The target is a Rap1a immunity protein domain-containing protein from Bradyrhizobium sp. STM 3843. Its site combines helical surfaces with neighboring loops, and the binder is an antibody Fv.

Target: MSARTFLDNYDKYGVPMQDFYEKMLGANENGMSWANAAIEVEGGVKLYCMPDSLALAPQQNVQILRQYVTDHPEHAKRPFGLVLLSALRETFPCPAGKRP

Starting design: VH: EVKLHQSGAELVNPGASVKISCKAPGYIVLIAFMEWVKQRPGHGLEWIGEIRAISGIINYNEKFKDKATFTADTSSNTAYMQLSSLTSDDSAVYYCAKRPLDYWGQGTTVTVSS VL: DIELTQSPSSMYASLGERVTITCKASQDVSNKFNWFQQKPGKSPKTLIYHTSYLNDGVPSRFSGSGSGQDYSLIISSLEFEDMGIYYCLQYNELPFTFGGGTKLELK

In silico complex, binder last:
Amino acid sequence: MSARTFLDNYDKYGVPMQDFYEKMLGANENGMSWANAAIEVEGGVKLYCMPDSLALAPQQNVQILRQYVTDHPEHAKRPFGLVLLSALRETFPCPAGKRP
Amino acid sequence: EVKLHQSGAELVNPGASVKISCKAPGYIVLIAFMEWVKQRPGHGLEWIGEIRAISGIINYNEKFKDKATFTADTSSNTAYMQLSSLTSDDSAVYYCAKRPLDYWGQGTTVTVSS
Amino acid sequence: DIELTQSPSSMYASLGERVTITCKASQDVSNKFNWFQQKPGKSPKTLIYHTSYLNDGVPSRFSGSGSGQDYSLIISSLEFEDMGIYYCLQYNELPFTFGGGTKLELK
């Protein structure tokens, strides 16, 4: 499923289908957060640096993906998971002082 | 359709400050870069800077870093630009927009009295 | 700062005519490039974002193209409502910068 298809389906359907797409996005984000943490524990460079105190509502996650696709429309047909990771990296860049 | 709504026109004295608001729908103020632009007759358009509240990123055009201050109230979905130490050169129309500058506010006219 | 050189500065054109407005950047801006229209007393209205993507509600007679340093806005068949000033914008590097504008007037 591309990022464009995800957003088109999200916009097309009402509740409860929107709730399903929000949970799908949340599960992907959660999986990425654990992978990111594992990279750091092993001494690697985190892919993105989300503030520890930040908790995003489901609709806010969708807006992050939408903003990325708007900013990078040439990436809209890429796989949803790859685009979500790219969106998180752009939204939460790591400080330049972090070791590669 | 995204609509950005700015505060009304300001007539102010030299040396004063003014604070312009920009209200956006949904979570745009939290998540998007909110852009600020100055337009004067005969001087074209100038990018003042931007704020992305969720990332904590604020970027000022060097030309305006001592003139403009950006803040955001994410609970009211409102971005703010404060202009300080006003002079006649600050008389302009000021716009907010969201990146990638695909949607613009209606503009706020600031007139600094002579 | 990236300088945008917009051409022409003004022009007259007839209804139904194909109009081309160009903008040259002083360095590569990687397609992070917009075109917008401004009518007297009105706020800017973005027509094209990211070089070639038509913004919502913009008629299909508008198109954009380009890469690297060279970008164009094309109106395939000019209509009366297309009068105004057209600007280019790059958002690849800070500070974002604008072209000087093209005043489009009907003959």

Numbering is sequential along each chain shown. Every structure and binding effect here comes from computation, not measurement.

At the start, heavy-chain Tyr27, Leu30 and Ile31 cover the target between Gln59 and Ile64. Heavy-chain Arg52, Ile54 and Ser55 meet target Leu54, Thr91 and Phe92, while heavy-chain Arg99 and Pro100 reach target Gln67 and Thr70. Light-chain His50 and Tyr53 rest on target Pro73. Each candidate is compared with the working design, the best so far, and only improvements are kept.

## Candidate 1

Changing heavy-chain arginine 52 to lysine and proline 100 to lysine has a strongly negative predicted effect. Arg52 hydrogen-bonds to target Thr91, and Pro100 sits against target Thr70. Flexible lysines may replace both poorly, but the candidate cannot be placed reliably, so its contacts are unknown.

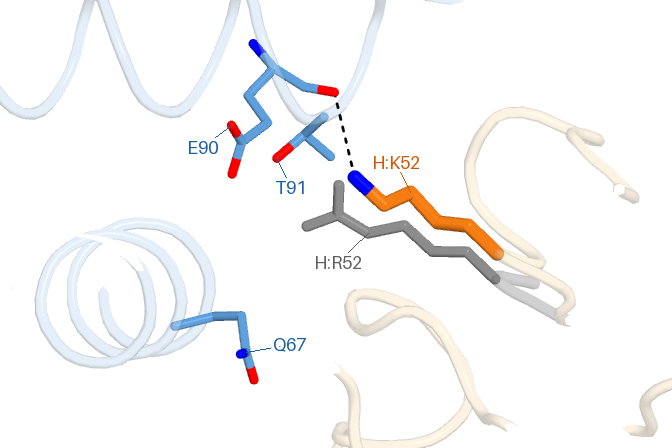
Heavy-chain arginine 52 to lysine near target Glu90 and Thr91, with the old side chain gray, the new orange and target residues blue. In every panel, a dashed line is a polar contact in that particular model; the description keeps to bonds found in a majority of the models.

## Candidate 2

With heavy-chain proline 100 to arginine and light-chain tyrosine 91 to histidine, the antibody is predicted to bind worse. Its position is uncertain. Tyr91 has no stable target contact, whereas Pro100 touches target Thr70 and may stiffen its own loop.

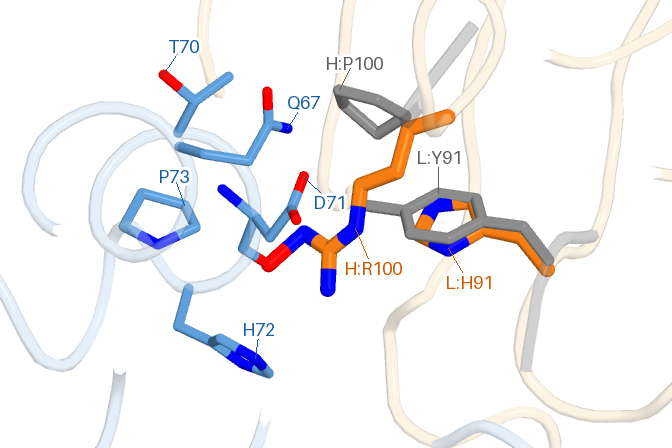
Heavy-chain proline 100 to arginine and light-chain tyrosine 91 to histidine, with target Thr70 and Asp71.

## Candidate 3

Combining heavy-chain isoleucine 28 to valine and arginine 99 to proline with light-chain tyrosine 49 to glutamine is computed to be unfavorable. Ile28 and Tyr49 only graze the target, but heavy-chain Arg99 hydrogen-bonds through its backbone to target Gln67. Proline could distort that backbone, though no dependable structure confirms this.

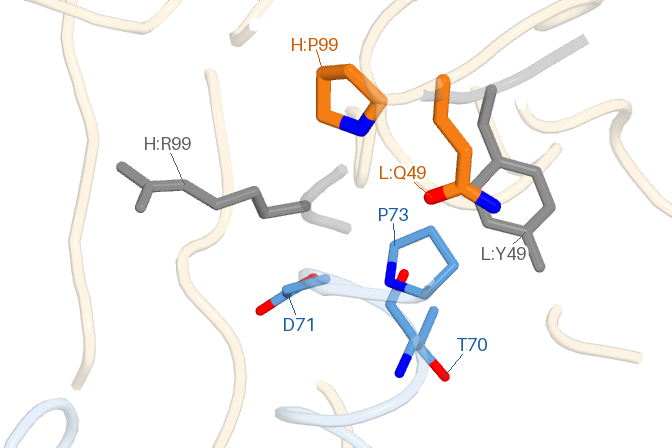
Light-chain tyrosine 49 to glutamine and heavy-chain arginine 99 to proline, with target Thr70 and Pro73.

## Candidate 4

For heavy-chain isoleucine 54 to tyrosine and arginine 99 to leucine, the predicted effect is strongly negative. Ile54 fits against hydrophobic target Leu54 and Phe92, where tyrosine may be too bulky. The new contacts are unresolved, including the backbone bond to target Gln67.

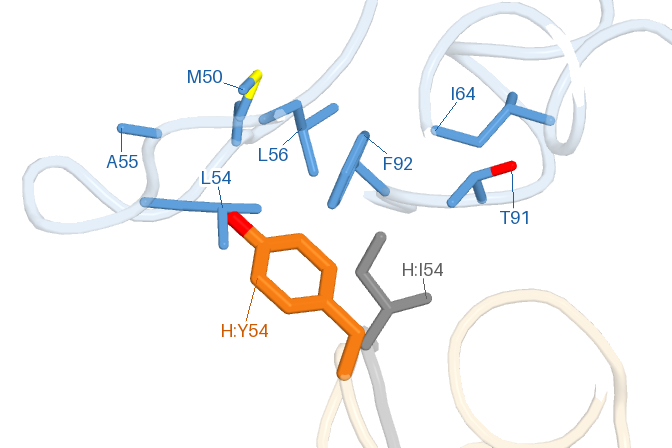
Heavy-chain isoleucine 54 to tyrosine, overlaid on the earlier pose beside target Leu54 and Phe92.

## Candidate 5

Heavy-chain isoleucine 31 to valine and isoleucine 54 to tyrosine, plus light-chain histidine 50 to leucine, are computed to be unfavorable. No clear binding arrangement emerges. Besides possible crowding by tyrosine, valine offers less surface to target Gln60, Gln63 and Ile64, and leucine cannot copy histidine's hydrogen bond to target Glu74.

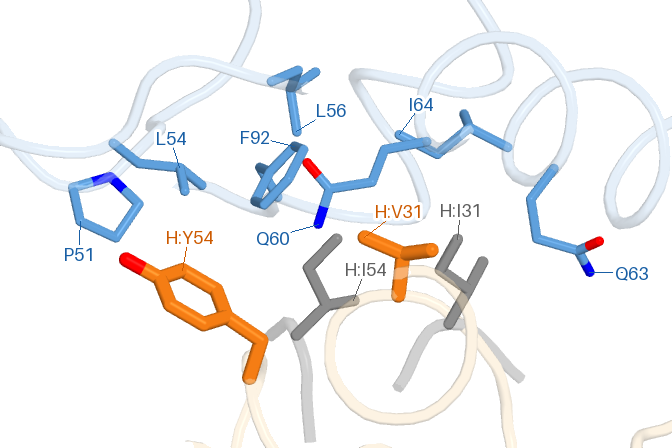
Heavy-chain isoleucine 31 to valine and isoleucine 54 to tyrosine, with target Leu54, Ile64 and Phe92.

## Candidate 6

This candidate changes heavy-chain leucine 30 to valine and lysine 98 to methionine, and is predicted to bind much worse. Leu30 leans on target Gln60, while Lys98 brushes target Gln67 and Thr70. These modest contacts do not explain the large loss, and the new geometry is uncertain.

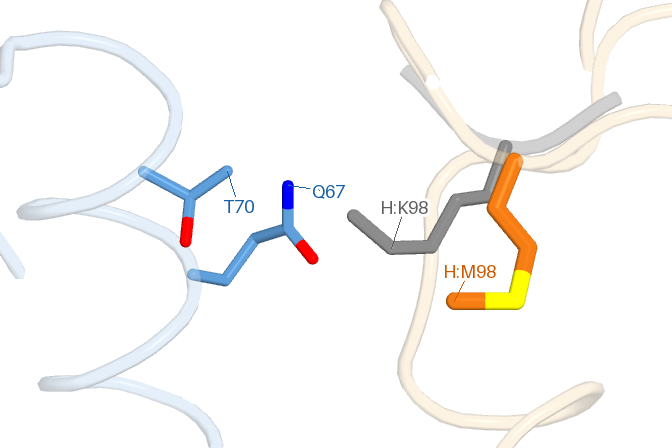
Heavy-chain lysine 98 to methionine, overlaid on the earlier pose near target Gln67 and Thr70.

## Candidate 7

The predicted effect of heavy-chain alanine 32 to proline and arginine 99 to histidine is positive. Pro32 presses against target Gln67, which alanine hardly reaches, and His99 keeps the backbone bond there.

The target's own Arg99 now joins the interface, hydrogen-bonding to heavy-chain His99, lying against heavy-chain Phe33 and forming a salt bridge with heavy-chain Glu50. Removing the binder's positive charge plausibly admits this arginine, though neither change is tested alone. Heavy-chain Leu30 loses its packing with target Gln60. Both changes enter the working design.

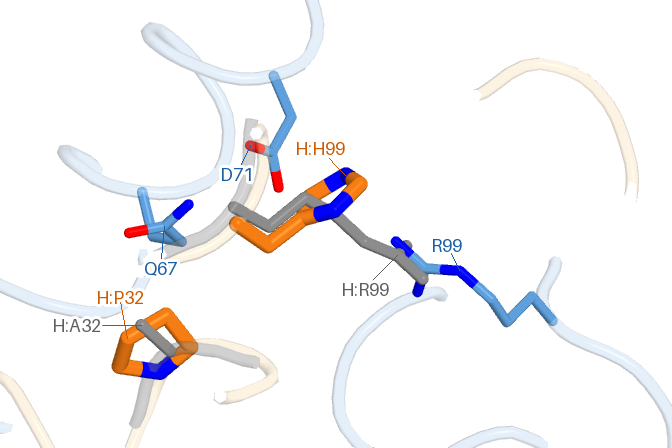
Heavy-chain arginine 99 to histidine and alanine 32 to proline, with target Gln67 and Arg99.

## Candidate 8

With heavy-chain isoleucine 31 to phenylalanine and isoleucine 54 to valine, plus light-chain tyrosine 53 to threonine, the design is predicted to bind worse. Phe31 adds target Leu56 to its contacts and Val54 keeps its partners, but Thr53 scarcely reaches target Pro73. Heavy-chain Tyr27 leaves target Gln59 and Gln60, and heavy-chain Ser55 loses its bond to target Thr91. These losses may outweigh the gain.

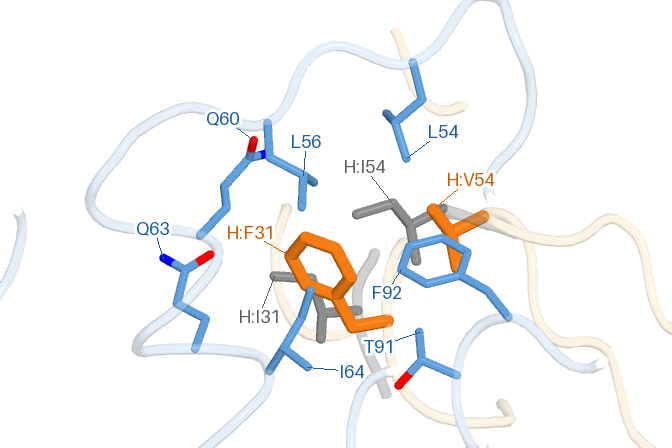
Heavy-chain isoleucine 31 to phenylalanine and isoleucine 54 to valine, with target Leu56, Ile64 and Phe92.

## Candidate 9

Light-chain tyrosine 53 to isoleucine and asparagine 55 to glutamine are computed to be favorable. Ile53 keeps the nonpolar contact with target Pro73, and neither Asn55 nor Gln55 steadily touches the target. Heavy-chain Tyr27 and Ile31 lose packing around target Gln60, so the contacts leave the gain unexplained. Both changes carry forward.

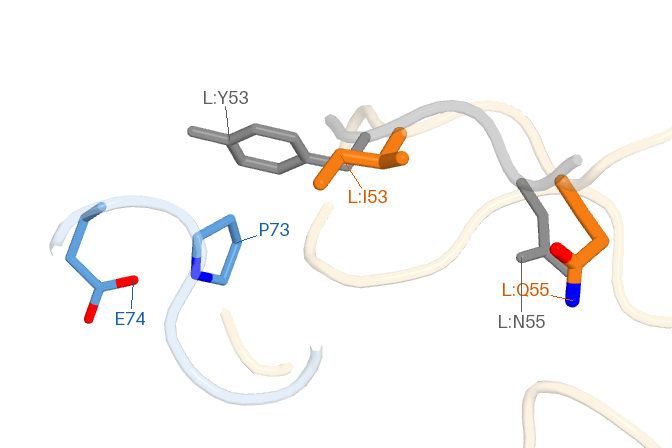
Light-chain tyrosine 53 to isoleucine and asparagine 55 to glutamine, with target Pro73 and Glu74.

## Candidate 10

Changing light-chain leucine 94 to isoleucine and phenylalanine 96 to leucine has a roughly neutral predicted effect. Both positions lose touch with target Arg99, perhaps offset by a new salt bridge from light-chain Lys32 to target Glu74. The working design stands.

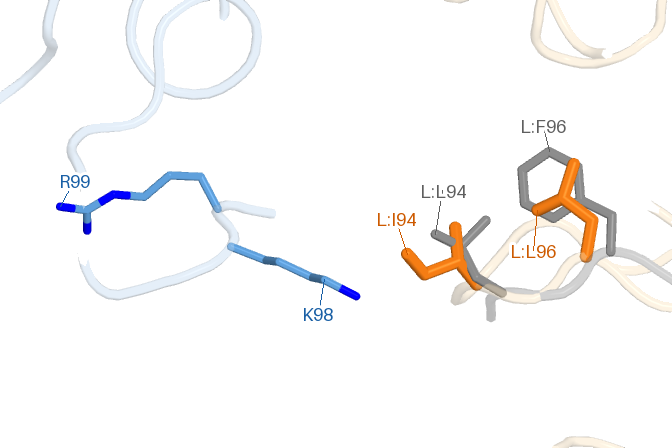
Light-chain leucine 94 to isoleucine and phenylalanine 96 to leucine, with target Lys98 and Arg99.

## Candidate 11

After heavy-chain leucine 30 to phenylalanine and phenylalanine 33 to tyrosine, with light-chain histidine 50 to phenylalanine, the antibody is predicted to bind better. Phe30 only skims the target, and Tyr33 keeps a ring against target Arg99. Phe50 gives up the hydrogen bond to target Glu74 but stays on target Pro73, whose nonpolar ring suits an aromatic face. Heavy-chain Arg52 regains its bond to target Thr91. No single change can be credited, and all three are kept.

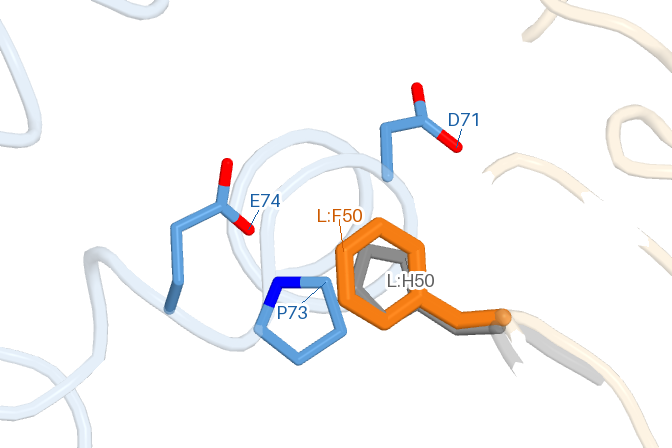
Light-chain histidine 50 to phenylalanine beside target Pro73 and Glu74.

## Candidate 12

Heavy-chain glutamate 50 to aspartate and lysine 98 to leucine, with light-chain phenylalanine 50 to tyrosine, are computed to be highly unfavorable. The shorter Asp50 keeps the salt bridge to target Arg99 but loses the packing. Leu98 cannot make the hydrogen bond that lysine now forms with target Gln67, and heavy-chain packing against target Leu54 and Phe92 thins. New contacts, including a bond from Tyr50 to target Glu74, apparently cannot compensate.

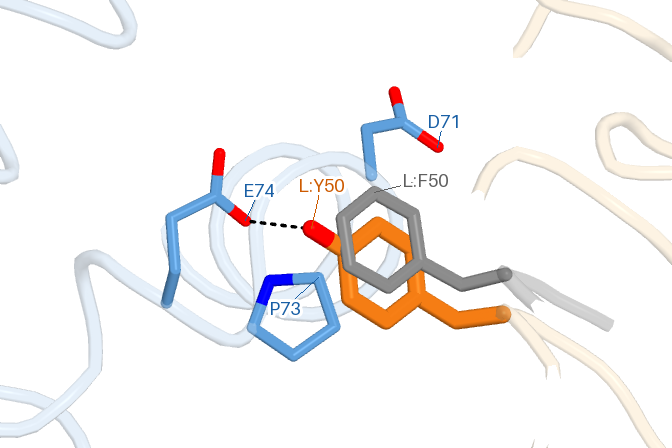
Light-chain phenylalanine 50 to tyrosine beside target Pro73 and Glu74.

## Candidate 13

The predicted effect of heavy-chain isoleucine 54 to phenylalanine and proline 100 to lysine, plus light-chain isoleucine 53 to asparagine, is strongly negative. The modelled complex is unreliable. Phenylalanine may crowd target Leu54 and Phe92, while polar side chains replace nonpolar partners of target Thr70 and Pro73.

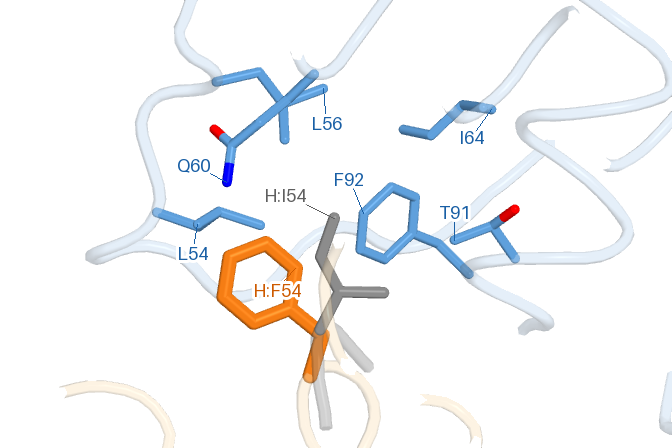
Heavy-chain isoleucine 54 to phenylalanine near target Leu54 and Phe92.

## Candidate 14

With heavy-chain tyrosine 33 to aspartate and proline 100 to alanine, plus light-chain phenylalanine 96 to histidine, the design is predicted to bind much worse. Its placement is doubtful. Aspartate could attract target Arg99, which Phe96 only brushes, but it removes the ring supporting that arginine. Alanine also offers target Thr70 less surface.

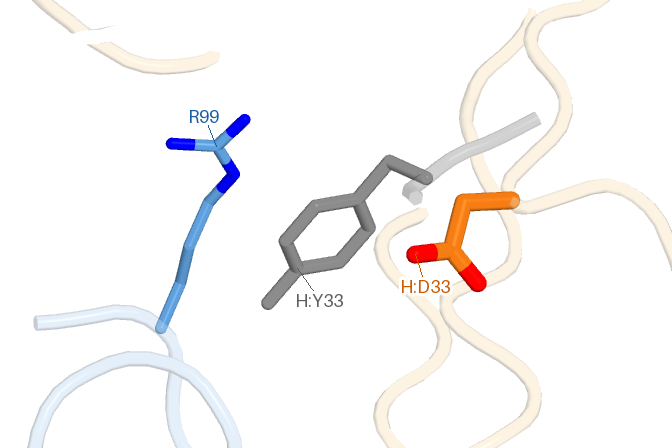
Heavy-chain tyrosine 33 to aspartate, overlaid on the earlier pose beside target Arg99.

## Candidate 15

Pairing heavy-chain aspartate 102 to asparagine with light-chain phenylalanine 50 to leucine is computed to be unfavorable. Leu50 still meets target Pro73. However, target Thr70 loses its faint contact with Asp102 and its packing with heavy-chain Pro100, which may explain the decline.

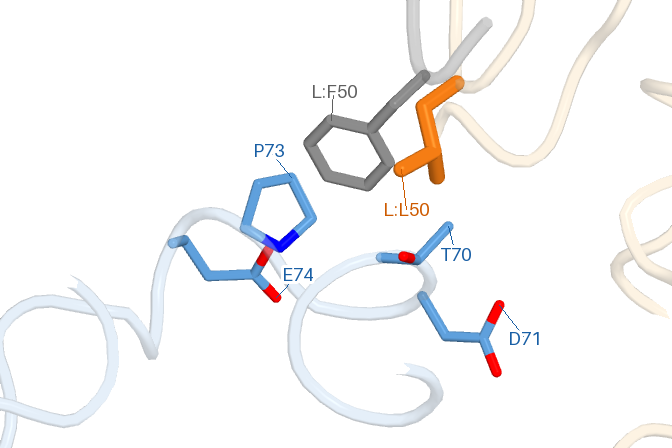
Light-chain phenylalanine 50 to leucine, with target Thr70 and Pro73.

## Candidate 16

Heavy-chain glutamate 50 to tyrosine, asparagine 59 to glutamate and aspartate 102 to glutamine have a strongly negative predicted effect. The salt bridge to target Arg99 disappears, a likely cost, and Glu59 supplies no replacement. Gln102 stays marginal at target Thr70. Although contacts form elsewhere, heavy-chain Ile31 also loses its packing with target Gln63 and Ile64.

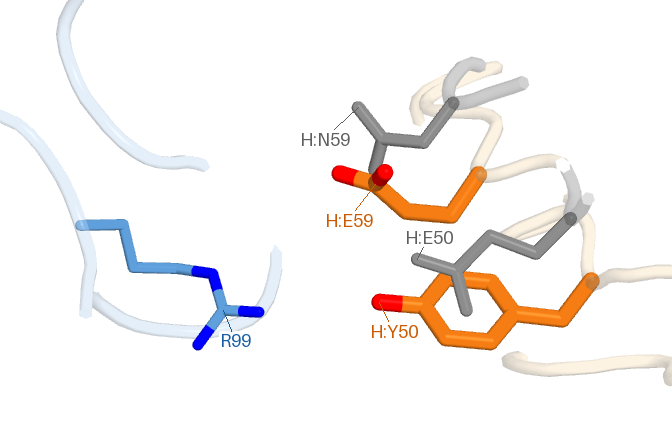
Heavy-chain glutamate 50 to tyrosine and asparagine 59 to glutamate, with target Arg99.

## Candidate 17

Changing heavy-chain tyrosine 27 to glutamine and isoleucine 57 to aspartate is computed to be highly unfavorable. In the working design, Tyr27 rests on target Gln63, and Ile57 lies along target Pro93, Gly97 and Lys98. The polar replacements probably sacrifice this packing, though their positions cannot be established.

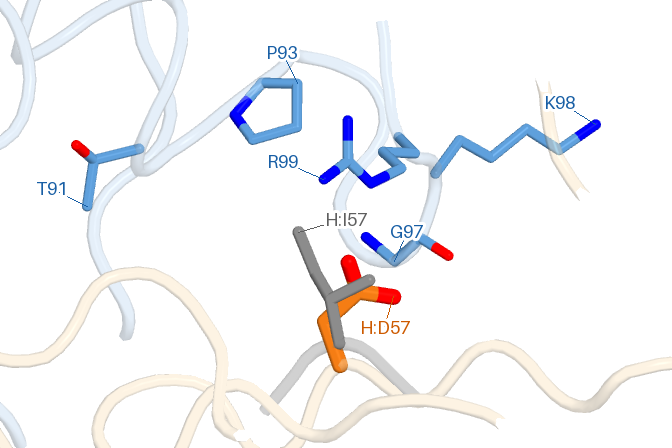
Heavy-chain isoleucine 57 to aspartate, overlaid on the earlier pose near target Pro93, Gly97 and Lys98.

## Candidate 18

Light-chain phenylalanine 50 to leucine and leucine 94 to methionine give a candidate predicted to bind worse. They keep their respective contacts with target Pro73 and Arg99, yet heavy-chain Pro100 again loses its packing with target Thr70. Candidate 15 shares both Leu50 and this loss, suggesting that phenylalanine helps seat the neighboring loop.

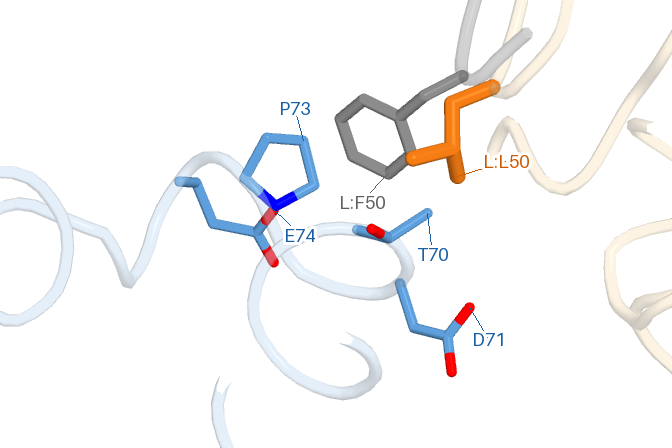
Light-chain phenylalanine 50 to leucine, with target Thr70, Pro73 and Glu74.

## What the target wants

Candidate 11 is the best overall and is predicted to bind far better than the start. It carries heavy-chain Phe30, Pro32, Tyr33 and His99, and light-chain Phe50, Ile53 and Gln55.

Final design: VH: EVKLHQSGAELVNPGASVKISCKAPGYIVFIPYMEWVKQRPGHGLEWIGEIRAISGIINYNEKFKDKATFTADTSSNTAYMQLSSLTSDDSAVYYCAKHPLDYWGQGTTVTVSS VL: DIELTQSPSSMYASLGERVTITCKASQDVSNKFNWFQQKPGKSPKTLIYFTSILQDGVPSRFSGSGSGQDYSLIISSLEFEDMGIYYCLQYNELPFTFGGGTKLELK

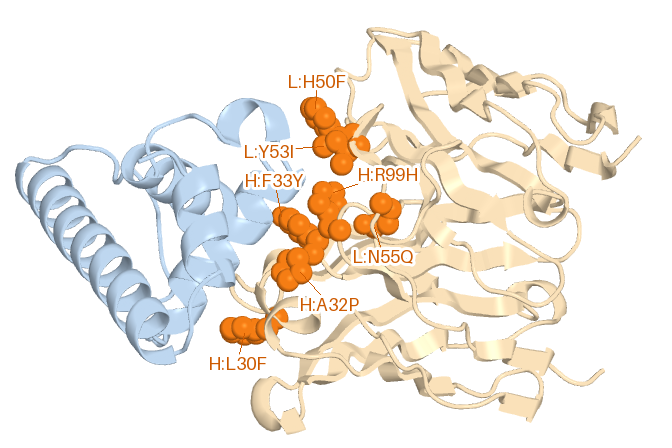
The final complex, with the target pale blue, the binder pale orange and side chains that differ from the start as orange spheres.

The predictions favor surrounding target Arg99 with an acid, an aromatic ring and a hydrogen-bond partner: heavy-chain Glu50, Tyr33 and His99. They favor aliphatic heavy-chain residues for packing, with Ile31 at target Ile64, Ile54 at target Leu54 and Phe92, and Ile57 at target Pro93. Heavy-chain Pro32 and Pro100 fit against target Gln67 and Thr70, and nonpolar light-chain Phe50 and Ile53 cover target Pro73. Hydrogen bonds tie heavy-chain Arg52 and Ser55 to target Thr91, and heavy-chain Lys98 to target Gln67.

In the heavy chain, the predictions disfavor aromatics at 54, nonpolar replacements for Lys98, aspartate at 33 or 57, and losing Glu50 or Pro100. In the light chain, they disfavor leucine at 50 and small polar residues at 53. Because every candidate combines changes, each of these preferences remains an inference.